Side-chain preferences of a minibinder against an Aliicoccus persicus protein

The target is the sporulation-control protein of Aliicoccus persicus.

Target sequence: MYTYLQCNIPGLSLLIEGETNTIELGVPIKGIIEFNSSAQDVTINKLDISLMGVREKGRALKLDRFNVNHSVEIEPNSLLKYPFKMMVDKSKFNINMIVEFDVRINTSIGDFESSSTFVHVLREETQ

Starting minibinder sequence: FSIRLFVLAAKRTVKKLENASESNKDFYKQQLEQFLEALEELEKKVKDKELKKMIKDEIKDIKKALKKANQ

Co-folded model of the target and the binder:
Amino acid sequence: MYTYLQCNIPGLSLLIEGETNTIELGVPIKGIIEFNSSAQDVTINKLDISLMGVREKGRALKLDRFNVNHSVEIEPNSLLKYPFKMMVDKSKFNINMIVEFDVRINTSIGDFESSSTFVHVLREETQ
Amino acid sequence: FSIRLFVLAAKRTVKKLENASESNKDFYKQQLEQFLEALEELEKKVKDKELKKMIKDEIKDIKKALKKANQ
């Protein structure tokens, strides 16, 4: 497992891990989102994760999105895991892009907005 | 493997550390340490003078950002 993003605030830690450090067209990016609460109740109100294609110049493009738009409660001193699966949208991807993993999460004890830049070897799709 | 795209990713991560909240600071530091190790290895192997300079410049920027973040 590779760490895609880690973020800690008082009362809640977020860890996002994936099975790959390489992004390939046509190959799903799979992983787990983990919330670890401390001694207080936490409600996840919104979870939104995007794969963004970024070039040196020009507008960033959204290549895929994973979201949960309903409330989820985390008991005190508990771990909540969300499996996720994402894939680069071939119609938007360009060989001169890097890929960023953008996260927006709204909780009862605070909001997370974070981004990790990871460009590992992008391979051309073989067909 | 594109060295120019790898350097772009490192540049964006430097900016993220510079603007990081305390909640993200350690994560970005760890990422930059990995970029630094990889870029130092690439500098030794790359022959092209323009690319080698690009790598050296980014190494300097990463070291500066890490030093500032540790203050």
């Amino acid at each position: 497992m590779y760490t895609y993003l880690q973020c800690n605030i008082p009362g809640l830690s977020l860890l996002i891990e994936g099975e790959t450090n390489t992004i390939e067209l046509g190959v799903p990016i799979k992983g787990i989102i983990e919330f670890n609460s401390s001694a207080q109740d936490v409600t996840i109100n919104k979870l939104d994760i995007s794969l963004m294609g970024v070039r040196e110049k020009g507008r960033a493009l959204k290549l895929d999105r994973f979201n949960v738009n309903h409330s989820v409660e985390i008991e005190p001193n508990s771990l909540l895991k969300y499996p996720f699966k994402m894939m680069v949208d071939k119609s938007k991807f360009n060989i001169n892009m890097i890929v960023e993993f953008d996260v927006r999460i709204n909780t009862s004890i605070g909001d997370f907005e974070s981004s990790s830049t990871f460009v590992h070897v992008l391979r051309e799709e073989t067909q | 493997f594109s060295i120019r795209l790898f350097v772009l990713a490192a540049k964006r991560t430097v900016k993220k550390l510079e603007n990081a909240s305390e909640s993200n600071k350690d994560f970005y530091k760890q990422q930059l340490e990995q970029f630094l190790e990889a870029l130092e290895e690439l500098e030794k192997k790359v022959k092209d003078k323009e690319l080698k300079k690009m790598i050296k410049d980014e190494i300097k920027d990463i070291k500066k950002a890490l030093k500032k973040a540790n203050q």

Every structure and every effect on binding described here comes from computation rather than experiment.

The first round makes the replacements L5→V, N24→F and Q31→M in the binder, and predicted affinity decreases. The binder's L5, on its first helix, originally rests against target N96, M97 and I98, which a shorter valine may struggle to reach. The variant has no reliable modelled placement, however, so the cause is uncertain and the starting design is kept.

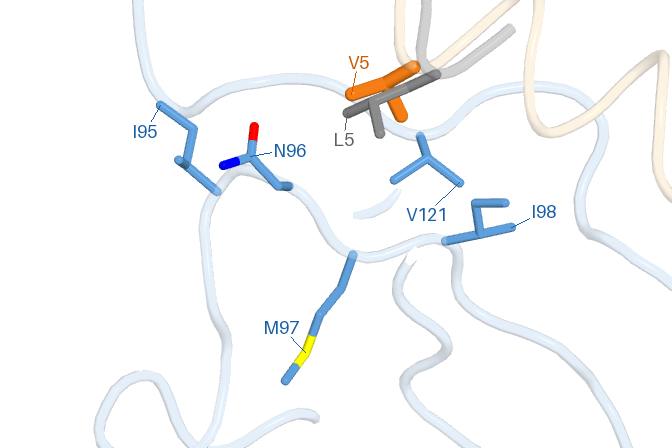
Binder L5→V is shown near target N96, M97 and I98, with the old side chain gray, the new one orange and target residues blue. Each close-up shows one of several predicted models, with close polar atoms joined by dashes; some don't hold up in repeat predictions, and the text doesn't count them.

With F6→M, L8→M, R12→G and F27→Y, round two comes out far behind in the prediction. No dependable complex emerges, but glycine cannot reproduce R12's salt bridge with target E100 or its packing against target V54, a plausible part of the loss.

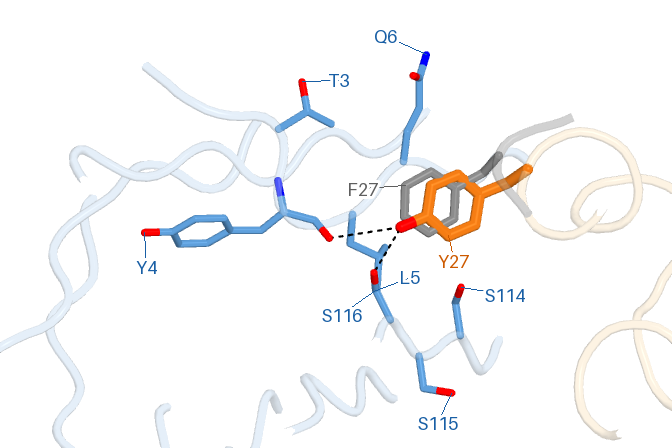
Binder F27→Y is shown with target Y4, L5, Q6 and S116.

Round three pairs L8→F with F27→K and ranks lower than the start. F27, on the second helix, lies across target strand residues Y4, L5, Q6 and S116. A flexible, charged lysine may suit that surface poorly, although the model cannot place this variant with confidence.

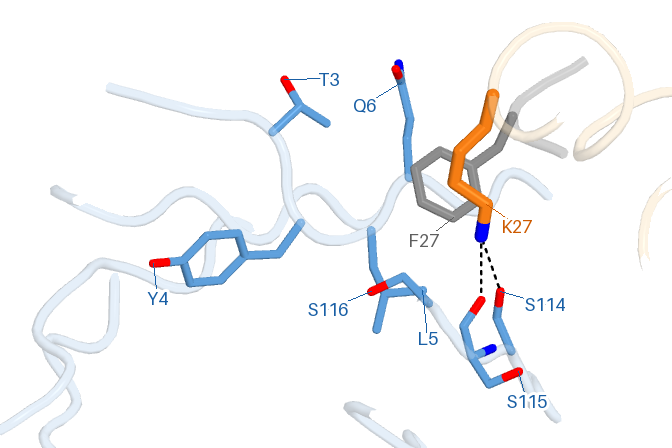
Binder F27→K appears beside target Y4, L5, Q6 and S116.

F6→Y and Y28→R, in round four, leave predicted affinity about the same and are not kept. Position 6 goes from grazing target V119 to having no steady contact. Arginine retains Y28's hydrogen bond to the backbone of target S115, while the bond to target S114 and F27's packing on target S116 disappear, suggesting that neither is essential.

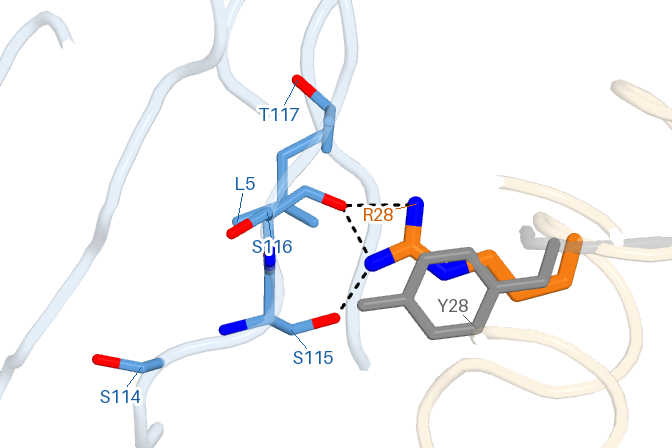
Binder Y28→R is drawn with target S114, S115 and S116.

Round five, L8→I with F27→L, brings a predicted loss. Both positions stay hydrophobic, so shape may matter where L8 meets target E56 and I98, or where F27 meets the strands. Without a reliable arrangement, the new contacts are unknown.

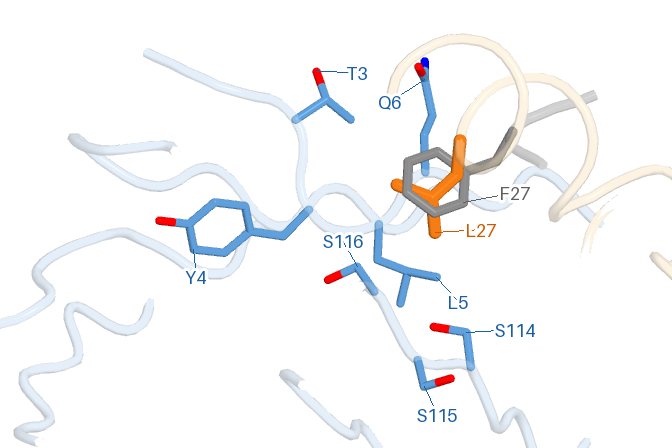
Binder F27→L is shown near target Y4, L5 and Q6.

In round six, L8→F, T13→V and E50→K increase predicted affinity, and all are carried into the best design so far. F8 keeps leucine's contacts with target E56 and I98 and extends to target V54 and R55. Position 13 still only brushes target T117, and position 50 has no steady contact. The broader ring is therefore the likeliest contributor, though it is not tested alone, and binder L5 and R12 lose packing on target M97 and E100, respectively.

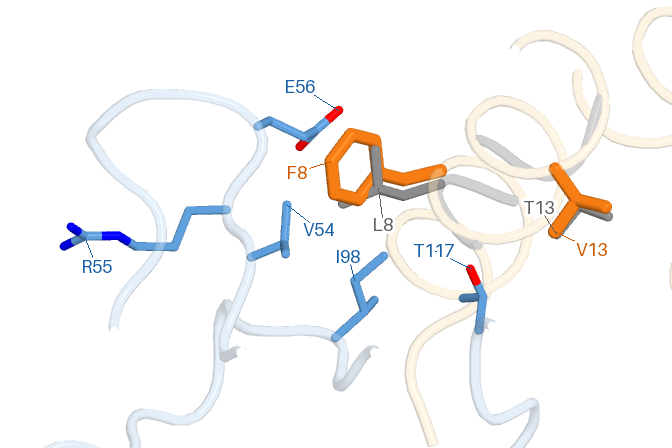
Binder L8→F and T13→V appear with target V54, R55, E56, I98 and T117.

Round seven introduces F8→Y, R12→V, N24→P and F27→S and ranks far lower than that design. The model finds no convincing placement. Valine cannot form the salt bridge to target E100, and proline lacks the amide with which N24 hydrogen-bonds to target S114 and the E113 backbone, so several losses may add up.

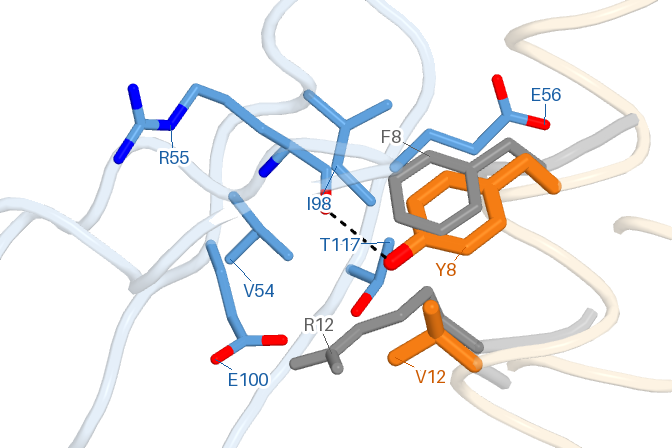
Binder F8→Y and R12→V are shown with target V54, E56, I98 and E100.

After F1→L and F8→H in round eight, the binder is less likely to bind, by the model. Histidine holds on to target E56 but gives up target V54, R55 and I98, and position 1 loses its packing on target H120. A smaller, more polar ring probably covers this patch less well, and contacts gained elsewhere do not compensate.

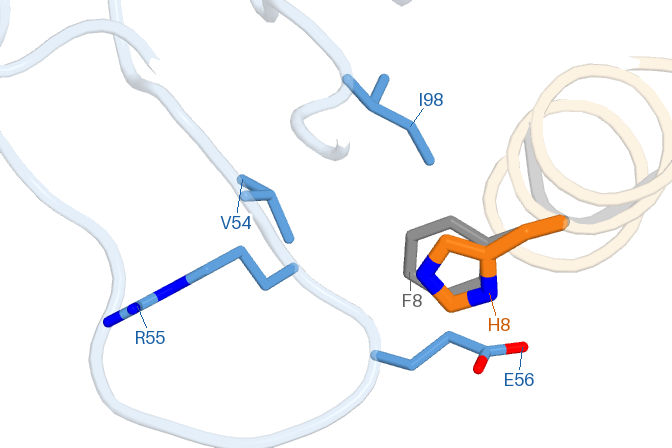
Binder F8→H is drawn beside target V54, R55, E56 and I98.

Round nine combines F27→N with I55→V for a predicted gain, and both are retained. N27 still lies against target L5 and Q6, and it adds hydrogen bonds to target S114 and the backbones of Q6 and S115. Binder Y28 and Q31 also gain bonds to target S115. Since position 55 has no steady contact, the likely explanation is that an amide, both donor and acceptor, satisfies polar strand groups that phenylalanine can only cover.

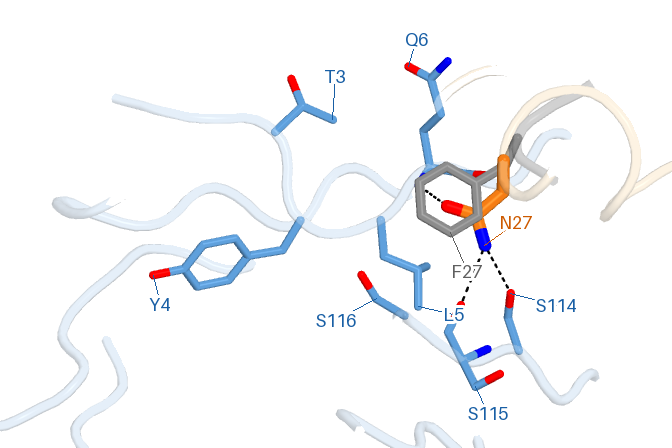
Binder F27→N appears with target L5, Q6, S114 and S115.

Predicted affinity decreases in round ten, with F1→Y and Y28→M. Previously peripheral, position 1 now lies against target I98 and V119 and bonds to the target's V99 backbone. Methionine, however, loses Y28's hydrogen bonds to target S115, and binder V13 loses packing on target T117. These losses may outweigh the additions.

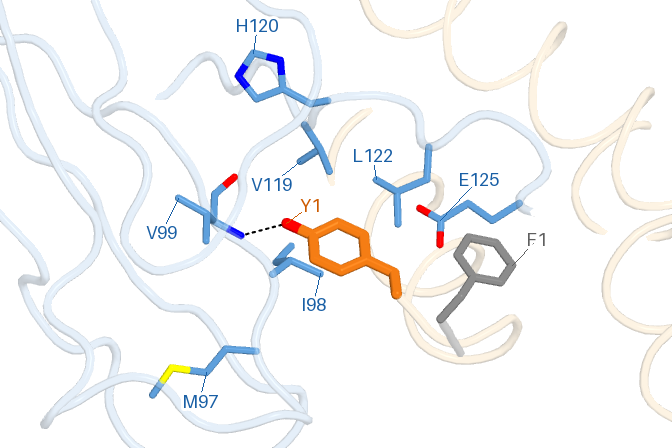
Binder F1→Y is shown with target I98, V99, V119 and E125.

Round eleven makes F8→S and N24→D, and the predicted loss is large. Serine only skims target I98, leaving the rest of the ring's patch uncovered. Aspartate loses N24's bonds to target E113 and S114, perhaps because it cannot donate a hydrogen bond and brings negative charge near a glutamate.

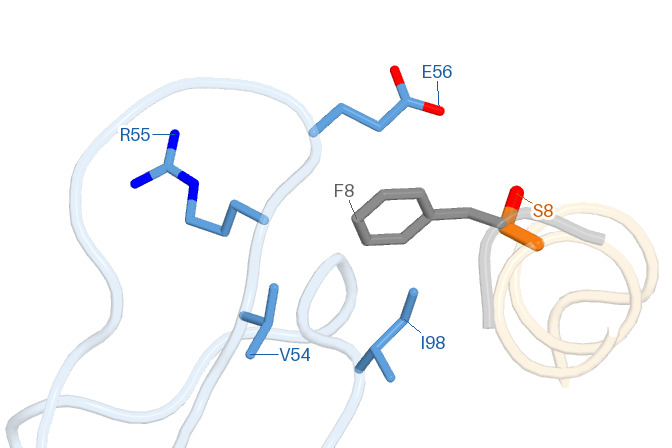
Binder F8→S is drawn with target V54, R55, E56 and I98.

N27→T and Q34→I put round twelve behind in the prediction. Threonine keeps the bond to the target's Q6 backbone but loses those to target S114 and S115, while position 34 remains marginal. The shorter side chain seems unable to span both strands.

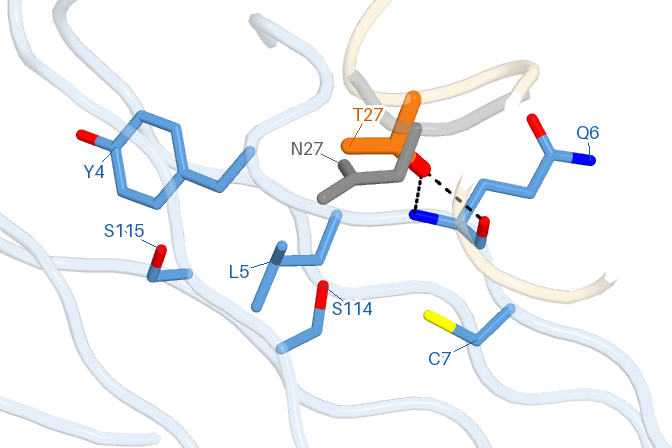
Binder N27→T appears near target L5, Q6, S114 and S115.

Round thirteen, with L5→W, S23→P and N27→Q, ranks far lower. Tryptophan leaves target M97 and I98 for R55 and E56, proline settles against target I9, and binder Y28 loses its bonds to target S115. Glutamine preserves N27's hydrogen bonds, though not its packing on target Q6. Added bulk may disturb the fit, but no single replacement can be blamed.

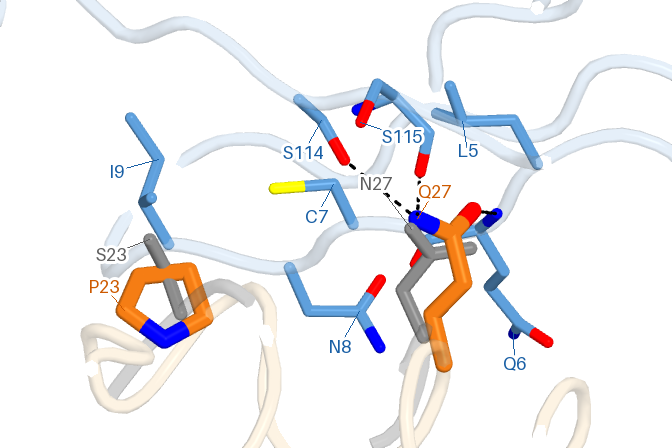
Binder N27→Q and S23→P are shown with target Q6, N8, I9, S114 and S115.

Round fourteen introduces Y28→H, Q30→N, Q34→M and A65→V and comes out ahead in the prediction, becoming the best design so far. The direct contacts do not explain this: positions 28 and 30 lose hydrogen bonds to target S115 and Q6, respectively, and the others touch little or nothing. Elsewhere, binder S23 gains a backbone-to-backbone bond with target N8, and N27 bonds to target S116, while some contacts with target E100 and T117 lapse. The second helix may simply sit more favorably.

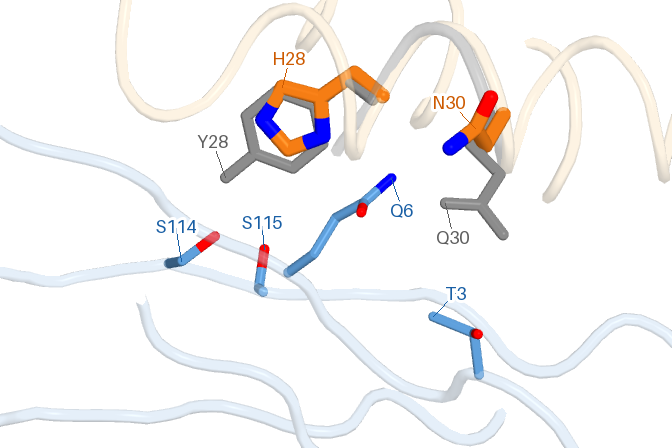
Binder Y28→H and Q30→N are drawn with target Q6, S114 and S115.

With A9→L, S23→D and N27→S in round fifteen, predicted affinity decreases sharply. No trustworthy complex is available to inspect. Leucine may crowd the place where A9 meets target I98, and serine may be too short to maintain N27's bonds across the strands.

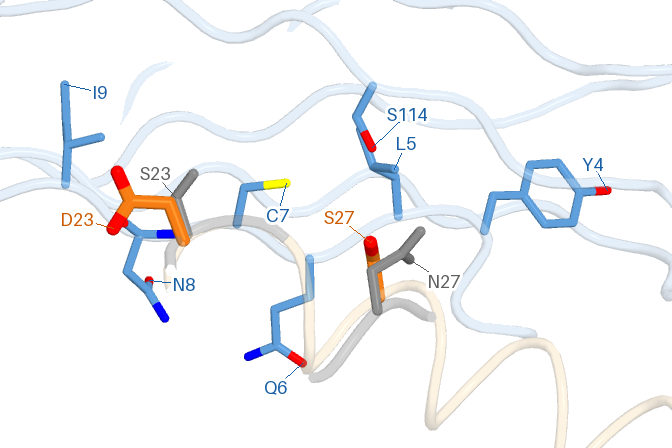
Binder N27→S and S23→D appear with target L5, Q6, N8 and S114.

Round sixteen's F8→Y and K16→E make binding far less likely, by the model. Tyrosine keeps target E56 and I98 but loses V54 and R55. Glutamate forfeits K16's salt bridge to target E100 and its hydrogen bond to target S115. Charge repulsion is a plausible cause, although reduced ring packing may share the responsibility.

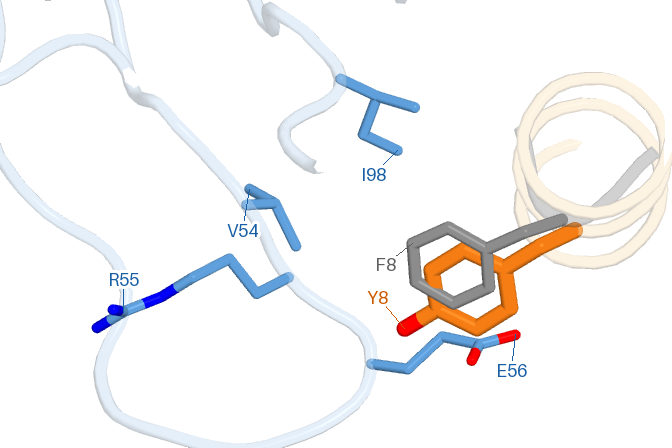
Binder F8→Y is shown beside target V54, R55, E56 and I98.

In round seventeen, L5→F and N24→Y produce a large predicted loss. Phenylalanine retains target N96 but loses M97 and I98, as tryptophan does. Tyrosine keeps the bond to the target's E113 backbone and adds packing, but no longer bonds to target S114. Binder S23 and N27 also lose their bonds to the backbones of target N8 and S115, respectively, suggesting that the larger rings unsettle their surroundings.

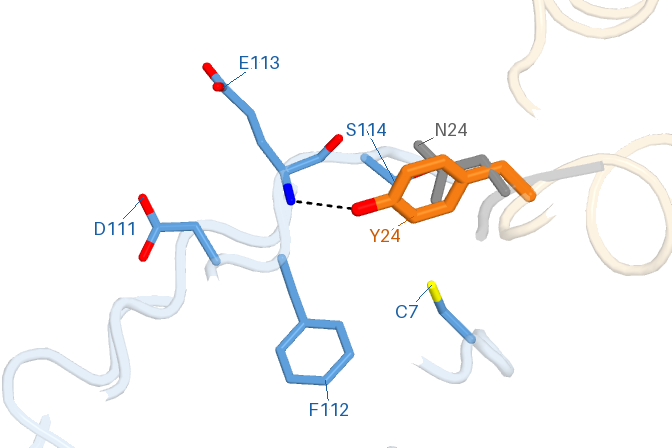
Binder N24→Y is drawn with target C7, E113 and S114.

The best design overall comes from round fourteen and ranks far higher than the start in the prediction. It carries L8→F, T13→V, F27→N, Y28→H, Q30→N, Q34→M, E50→K, I55→V and A65→V.

Its sequence is: FSIRLFVFAAKRVVKKLENASESNKDNHKNQLEMFLEALEELEKKVKDKKLKKMVKDEIKDIKKVLKKANQ

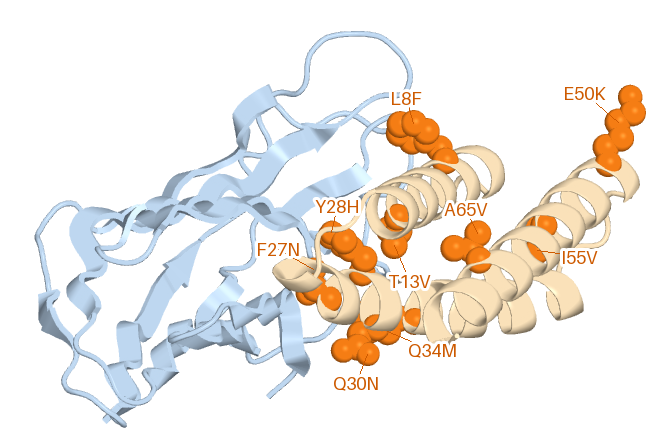
The whole final complex is shown with the target pale blue, the binder pale orange and side chains that differ from the start as orange spheres.

On the binder's first helix, the predictions favor fitted hydrophobic side chains next to positive charge. Leucine at 5 and alanine at 9 meet the surface around target I98, phenylalanine at 8 covers target V54 to E56 as well as I98, and R12 and K16 pair with target E100. On the second helix they favor compact polar residues that hydrogen-bond to the target's strands: S23 through its backbone to target N8, N24 to target E113 and S114, N27 to target Q6, S115 and S116, and Q31 to target T117. Binder F6 and F35 add packing on target V119.

Because the replacements come in groups, these individual preferences remain inferences. Within that limit, the predictions favor avoiding aromatic bulk at binder positions 5 and 24, small or polar side chains at 8, loss of positive charge at 12 or 16, and departures from asparagine at 24 or 27.